User: The target is the CPZ-55 prophage protein from Escherichia.

Target sequence: MLALRVVFGIARTVAERVSDLKHSPLSEQPLKRQMLRLWAEYSLGTINRLIAGKLKDGSSLHECSPDEKEFVKRLKLIRADIHSQLASVGCDLED

Starting nanobody, numbered sequentially along the chain: QVQLQQSGGGLVQAGGSLRLSCAASGRFFRVFNMGWFRQAPGKEREFVGGISAFPGSTTYADSVRGRFTISRDDAKATVYLQMNSLKPEDTAVYYCATNFNTLDLRYEEDYFIWGQGTQVTVSS

All structures and binding outcomes here are computed predictions, not measurements.

The nanobody's Val31 lies against target Leu38 and Trp39, while its Phe100 contacts Ile10, Trp39, Tyr42 and Ser43. What does Val31Ile/Phe100Ala do?

Advisor: The mutant ranks worse than the starting design and has no reliable bound structure. Alanine probably leaves a gap where the ring was, though the larger isoleucine may contribute.

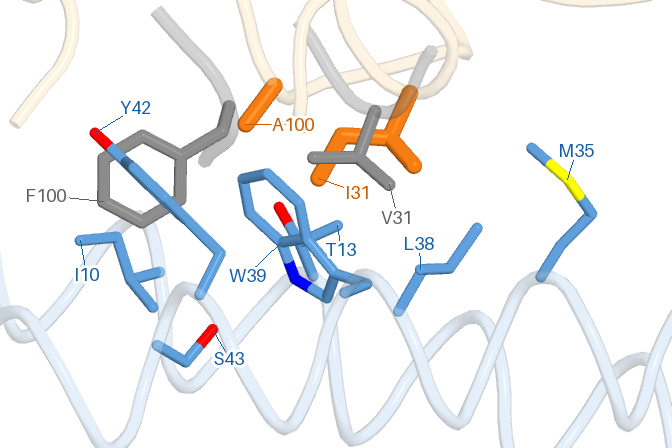
Phe100Ala/Val31Ile, with old side chains gray, new ones orange, and target residues including Ile10, Leu38, Trp39 and Tyr42 blue. These views use one predicted model apiece and draw its polar contacts as dashes; the text counts only contacts that most of the models share.

User: What about Val31Asn/Phe100Tyr/Thr102Asn/Phe112Trp? It also alters Thr102, which grazes target Thr13, and Phe112, which rests on target Val6.

Advisor: Predicted affinity decreases sharply, and the nanobody's placement becomes uncertain. Burying new polar groups without partners could be costly, but the four effects cannot be separated.

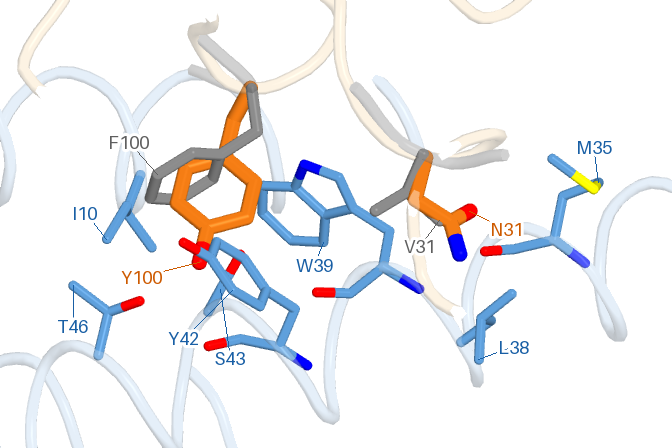
Phe100Tyr/Val31Asn overlaid on the earlier pose, near target Leu38, Trp39 and Tyr42.

User: Arg27 in CDR1 forms a salt bridge with target Glu41, and Phe54 in CDR2 touches target Leu31. How does Arg27Trp/Phe54Leu fare?

Advisor: It scores far below the starting design, with no dependable pose. Tryptophan cannot supply the charge that pairs with Glu41, a plausible cause, although shrinking residue 54 may matter too.

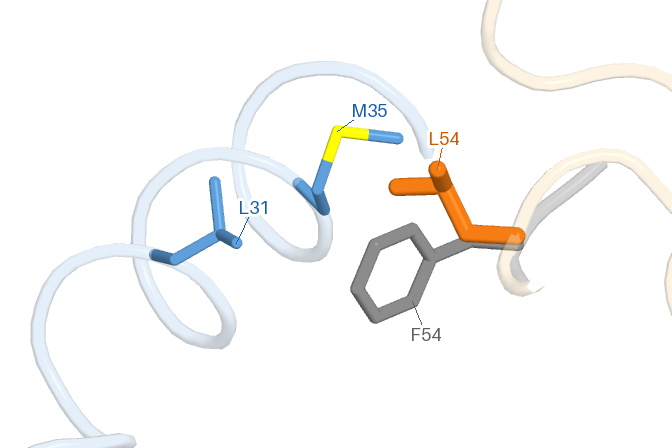
Phe54Leu overlaid on the earlier pose, beside target Leu31 and Met35.

User: In CDR3, Asn101 touches target Gly9 and Ile10 and hydrogen-bonds with Val6 and Thr13. What if it changes along with its aromatic neighbor, in Phe100Leu/Asn101Ile?

Advisor: The pair is predicted to be harmless but no real gain, so the starting design stays. Leu100 keeps a backbone hydrogen bond to target Trp39 and contact with Tyr42 and Ser43. Ile101 touches only target Gly9, while nanobody Tyr107 gains target Arg5. Apparently neither the ring nor the amide is indispensable.

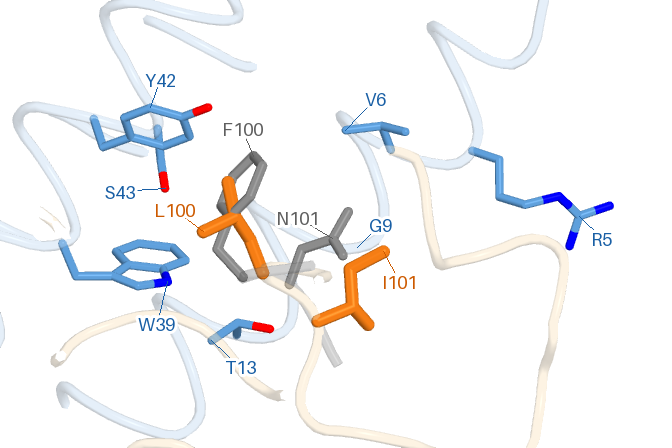
Phe100Leu/Asn101Ile with target Gly9, Trp39, Tyr42 and Ser43.

User: And Arg27Leu/Leu103Ile? Arg27 pairs with target Glu41, while Leu103 only brushes target Glu16.

Advisor: This is computed to be strongly unfavorable, and no trustworthy complex emerges. Both mutants lacking Arg27 fare badly, which suggests that its salt bridge matters, though neither changes it alone.

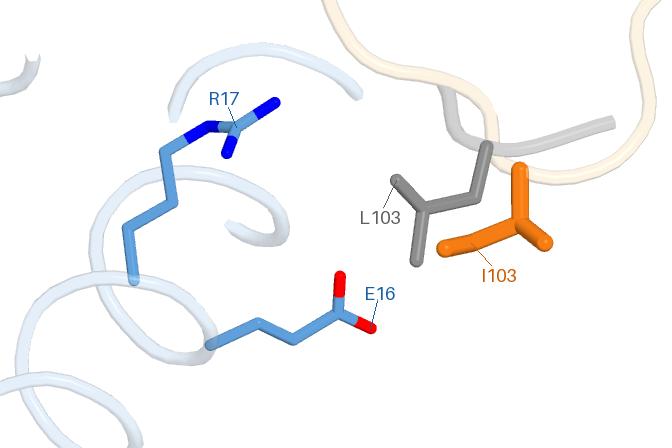
Leu103Ile superimposed on the earlier pose, near target Glu16 and Arg17.

User: Nanobody Phe28 lies against target Leu38, Glu41 and Tyr42, and Phe32 also meets Tyr42. What happens with Phe28Leu/Phe32Ile/Thr102Gly/Phe112Leu, which additionally changes the residues by target Thr13 and Val6?

Advisor: It ranks far worse, and its binding mode is unresolved. Removing three rings probably thins the nonpolar packing, and glycine may loosen CDR3, but no single mutation can be blamed.

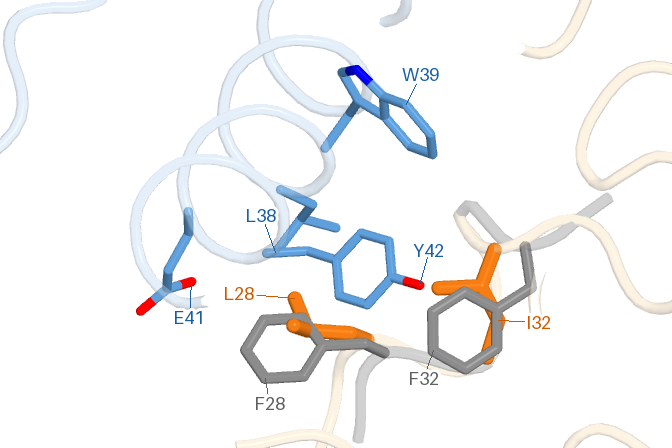
Phe28Leu/Phe32Ile with target Leu38, Trp39, Glu41 and Tyr42.

User: Phe112 sits on target Val6, and Ile113 just reaches target Tyr42. What about Phe112Gln/Ile113Val?

Advisor: Predicted affinity increases, making this the best design so far. Gln112 lies against target Leu2, while Val113 has no lasting contact. Nanobody Val31 gains target Tyr42, Phe100 gains Val6, and Asn101 bonds to the Gly9 backbone, although backbone hydrogen bonds to target Trp39 and Thr13 are lost. The benefit may come from the loop settling differently.

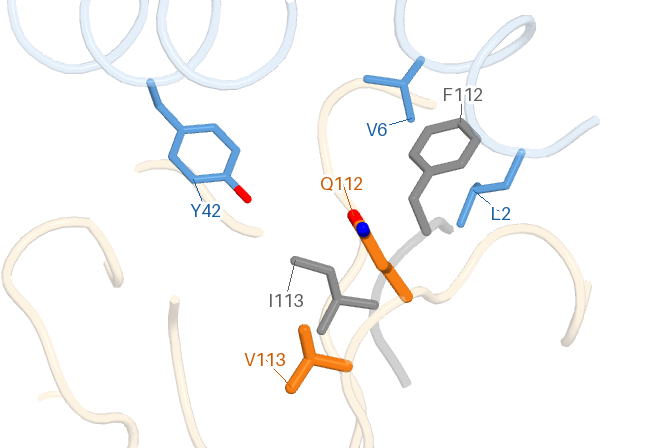
Phe112Gln/Ile113Val with target Leu2, Val6 and Tyr42.

User: With those carried forward, Phe100 contacts target Val6, Ile10, Trp39 and Tyr42, and Asn101 hydrogen-bonds to target Gly9, Thr13, Arg17 and Trp39. How does Phe100Val/Asn101Glu compare?

Advisor: It scores far below the best design so far and cannot be placed with confidence. Valine may fill too little space, and glutamate may bury a charge against a largely nonpolar surface.

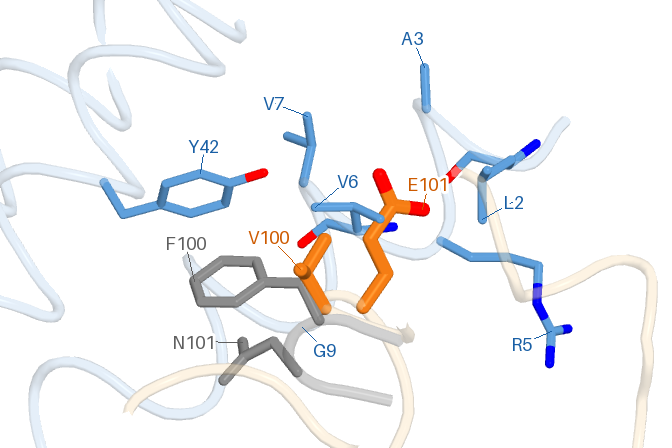
Asn101Glu/Phe100Val overlaid on the earlier pose, with target Arg5, Val6, Gly9 and Tyr42.

User: Phe100Asn/Thr102Ala replaces that same ring and a threonine that now has no stable target contact. What is the result?

Advisor: It is computed to be unfavorable. Asn100 touches target Tyr42 and hydrogen-bonds to Ser43 and, through its backbone, Trp39. Neighboring Asn101 trades its bonds to target Gly9 and Thr13 for contacts with Val6 and Ile10. Here the new polar contacts seem not to repay the lost packing.

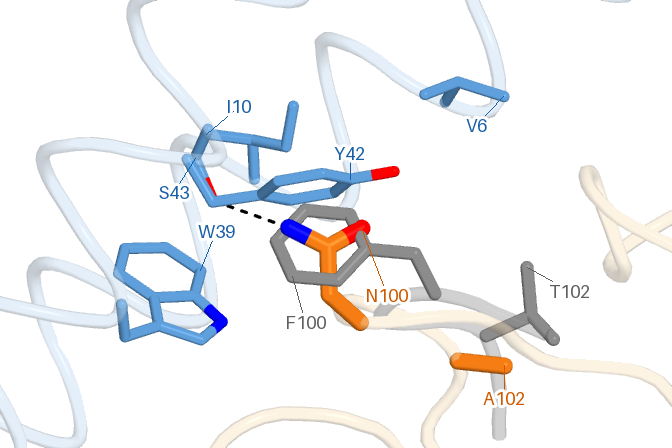
Phe100Asn/Thr102Ala with target Ile10, Trp39, Tyr42 and Ser43.

User: Suppose the ring goes together with the salt bridge from Asp110 to target Arg5, in Phe100Asn/Asp110Tyr?

Advisor: That ranks far worse. Asn100 makes the same contacts as before, Asn101 again loses its bonds to target Gly9 and Thr13, and Tyr110 leans on target Arg5. That packing may be a poor substitute for a charge pair.

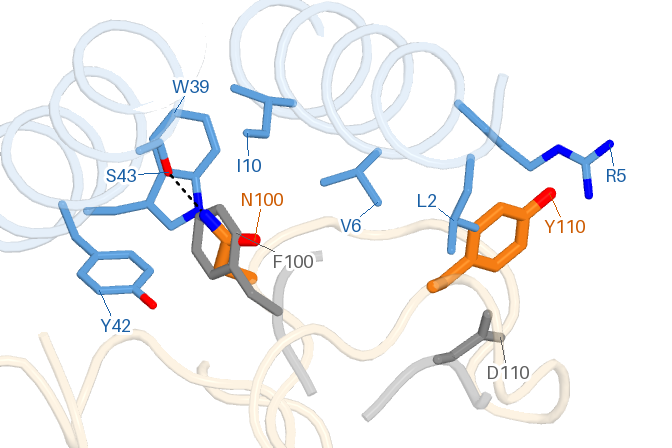
Phe100Asn/Asp110Tyr with target Arg5, Trp39, Tyr42 and Ser43.

User: And Phe100Asn/Asn101Leu, replacing both the ring and the amide bonded to target Gly9, Thr13, Arg17 and Trp39?

Advisor: Predicted affinity decreases greatly. Asn100 again bonds to target Ser43, while Leu101 covers target Val6, Gly9 and Ile10 and makes a backbone hydrogen bond to Thr13. Losing the ring and the amide's bonds together may be costly, but the contacts do not explain so large a drop.

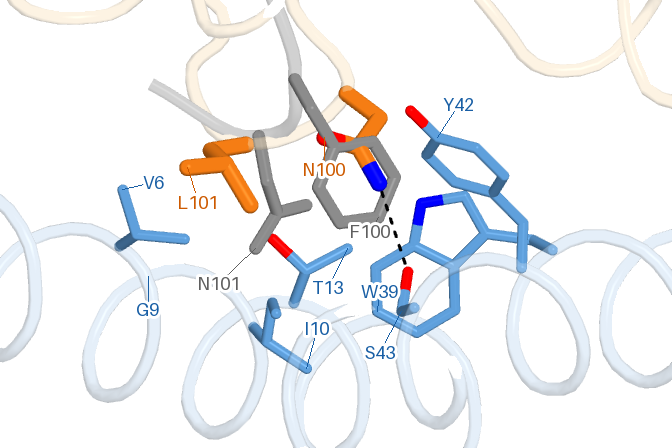
Asn101Leu/Phe100Asn with target Val6, Gly9, Ile10 and Ser43.

User: Phe28 meets target Leu38, Glu41 and Tyr42, while Tyr111 skims target Leu2. What does Phe28Tyr/Tyr111Glu do?

Advisor: It is predicted to be very harmful, leaving no credible pose. The added hydroxyl may fit poorly at position 28, or Tyr111 may be needed to support CDR3.

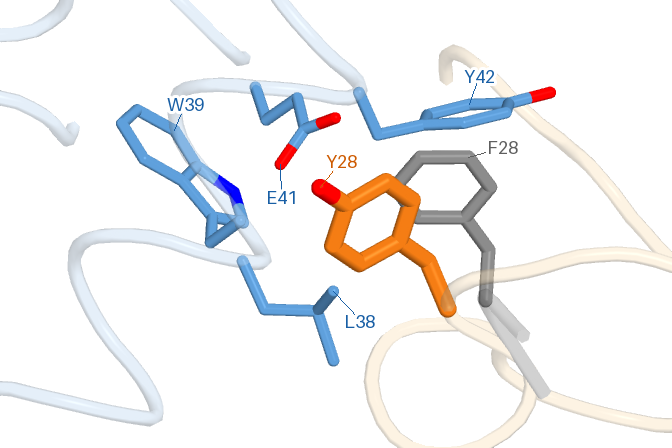
Phe28Tyr superimposed on the earlier pose, with target Leu38, Glu41 and Tyr42.

User: What about Phe32Leu/Asn101Leu? Phe32 rests on target Tyr42, and Asn101 has its hydrogen bonds around target Thr13.

Advisor: This mutant ranks better and becomes the best design so far. Leu32 keeps the Tyr42 contact, and Leu101 covers target Val6, Gly9 and Ile10, its backbone bonding to Thr13. Nanobody Phe100 regains target Ser43 and its backbone bond to Trp39. Leucine plausibly suits the nonpolar patch around Gly9, which has no side chain to obstruct it. Yet it makes the same contacts in the unfavorable Phe100Asn/Asn101Leu, so any benefit seems to depend on its surroundings.

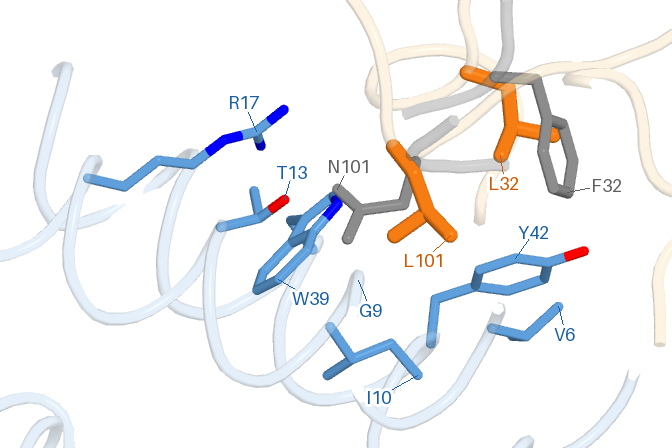
Asn101Leu/Phe32Leu with target Val6, Gly9, Ile10, Thr13 and Tyr42.

User: In that design, Phe28, Arg30 and Val31 all touch target Leu38, and Leu101 covers the Gly9 patch. How does Phe28Met/Arg30Met/Val31Leu/Leu101Trp fare?

Advisor: It is computed to be highly unfavorable, and the pose shifts. Met28 retains only target Tyr42, Met30 and Leu31 meet target Met35, and Trp101 reaches target Ser43 and Thr46. Despite new bonds to target Arg17, the nanobody loses the Arg27 salt bridge and the contacts of Val2 and Leu32 with Tyr42. Bulky tryptophan, the altered CDR1, or both may displace it.

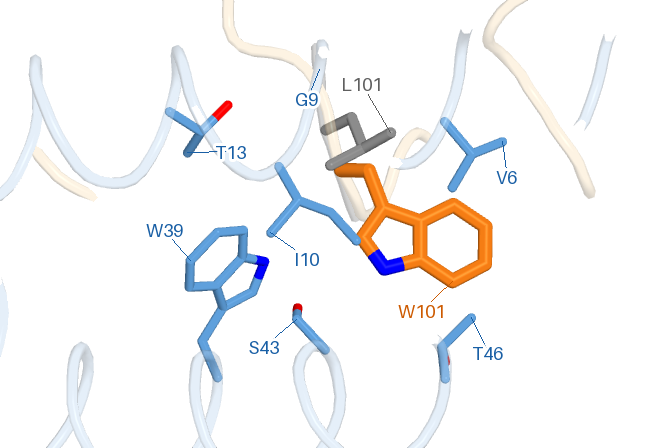
Leu101Trp with target Val6, Ile10, Ser43 and Thr46.

User: Phe100 contacts target Ile10, Trp39, Tyr42 and Ser43, Thr102 and Leu103 have no persistent partners, and Asp110 pairs with target Arg5. What does Phe100Asn/Thr102Ala/Leu103Gly/Asp110Tyr do?

Advisor: It scores above the best design so far, and all four mutations are kept. Asn100 lies against target Trp39 and Tyr42, keeps the backbone bond to Trp39 and hydrogen-bonds to Ser43. The Ala102 backbone bonds to target Arg12 and Thr13, Gly103 grazes Arg12, and Tyr110 hydrogen-bonds to that same arginine.

Three of these mutations appear earlier in unfavorable mutants. Flexible glycine may let the loop lie closer to the target helix, but Leu32 and Leu101 are also present now, so the credit belongs to the combination.

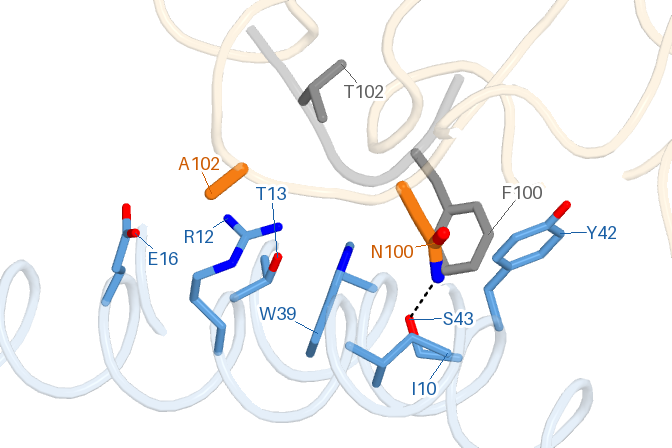
Phe100Asn/Thr102Ala with target Arg12, Thr13, Trp39, Tyr42 and Ser43.

User: Now Phe54 touches target Met35, Asn100 bonds to target Ser43, Leu101 covers Gly9 and Ile10, and Tyr110 bonds to Arg12. What about Phe54Ala/Asn100Val/Leu101Ala/Tyr110Trp?

Advisor: Predicted affinity decreases steeply. Ala54 loses steady contact, and Ala101 hardly reaches the target. Val100 meets target Ile10 and Tyr42, and Trp110 lies on target Arg5, Val6 and Gly9, but the hydrogen bonds to Ser43 and Arg12 disappear. Lost packing and lost polar contacts probably both contribute.

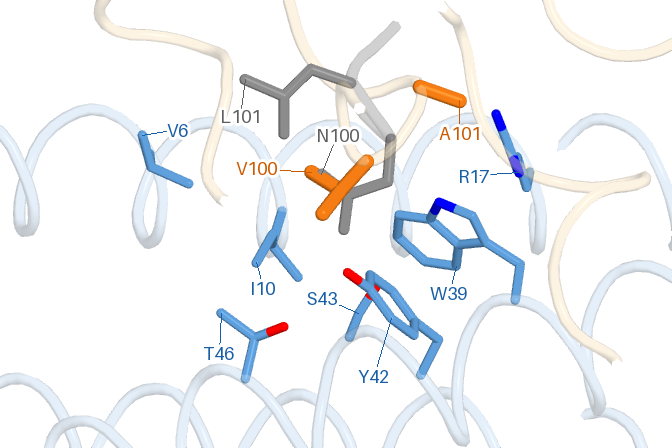
Asn100Val/Leu101Ala with target Ile10, Trp39, Tyr42 and Ser43.

User: And Phe28Arg/Leu101Ile/Ala102Ile/Glu109Lys? On the target, Phe28 contacts Leu38, Glu41 and Tyr42, Leu101 covers Gly9 and Ile10, Ala102 sits on Thr13, and Glu109 brushes Leu2 and Val6.

Advisor: It ranks far worse. Arg28 gains a salt bridge to target Glu41 but loses Leu38, and Ile101 exchanges target Ile10 for Val6. Ile102 keeps its backbone bonds and adds target Glu16, while Lys109 sits close to target Arg5. Repulsion between those positive charges and poorer packing on Leu38 may outweigh the gains.

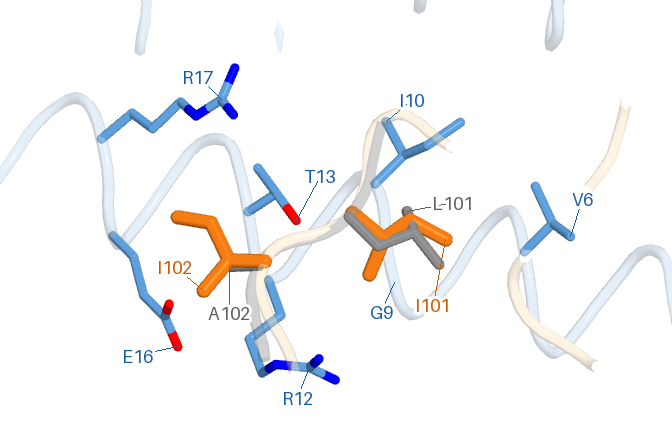
Ala102Ile/Leu101Ile with target Val6, Gly9, Arg12, Thr13 and Glu16.

User: Which design is best overall?

Advisor: The one carrying Phe32Leu/Phe100Asn/Thr102Ala/Leu103Gly/Asp110Tyr together with Asn101Leu/Phe112Gln/Ile113Val. It ranks far better than the starting nanobody, and its interface is predicted with confidence.

Final sequence: QVQLQQSGGGLVQAGGSLRLSCAASGRFFRVLNMGWFRQAPGKEREFVGGISAFPGSTTYADSVRGRFTISRDDAKATVYLQMNSLKPEDTAVYYCATNNLAGDLRYEEYYQVWGQGTQVTVSS

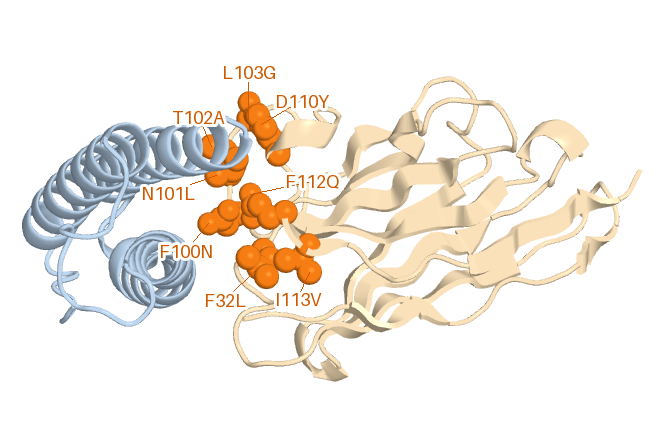
The whole final complex, with the target pale blue, the nanobody pale orange, and side chains that differ from the start as orange spheres.

User: What does this target want from a binder?

Advisor: The predictions favor nonpolar coverage of target Met35, Leu38, Trp39 and Tyr42, supplied by nanobody Val2, Phe28, Val31, Leu32 and Phe54, with a positive Arg27 beside target Glu41.

In CDR3, they favor leucine at 101 over target Gly9 and Ile10, and glutamine at 112 by target Val6. Position 100 accepts phenylalanine or leucine against target Tyr42. Asparagine there, bonded to target Ser43, is favored only in the combination with small residues at 102 and 103 and tyrosine at 110, where the loop hydrogen-bonds to target Arg12 and Thr13.

The predictions argue against replacing Arg27 or Phe28, against alanine or valine at 100, against alanine, glutamate or tryptophan at 101, and against a positive charge near target Arg5. Since every mutant changes several residues, these preferences apply to combinations and may not transfer one mutation at a time.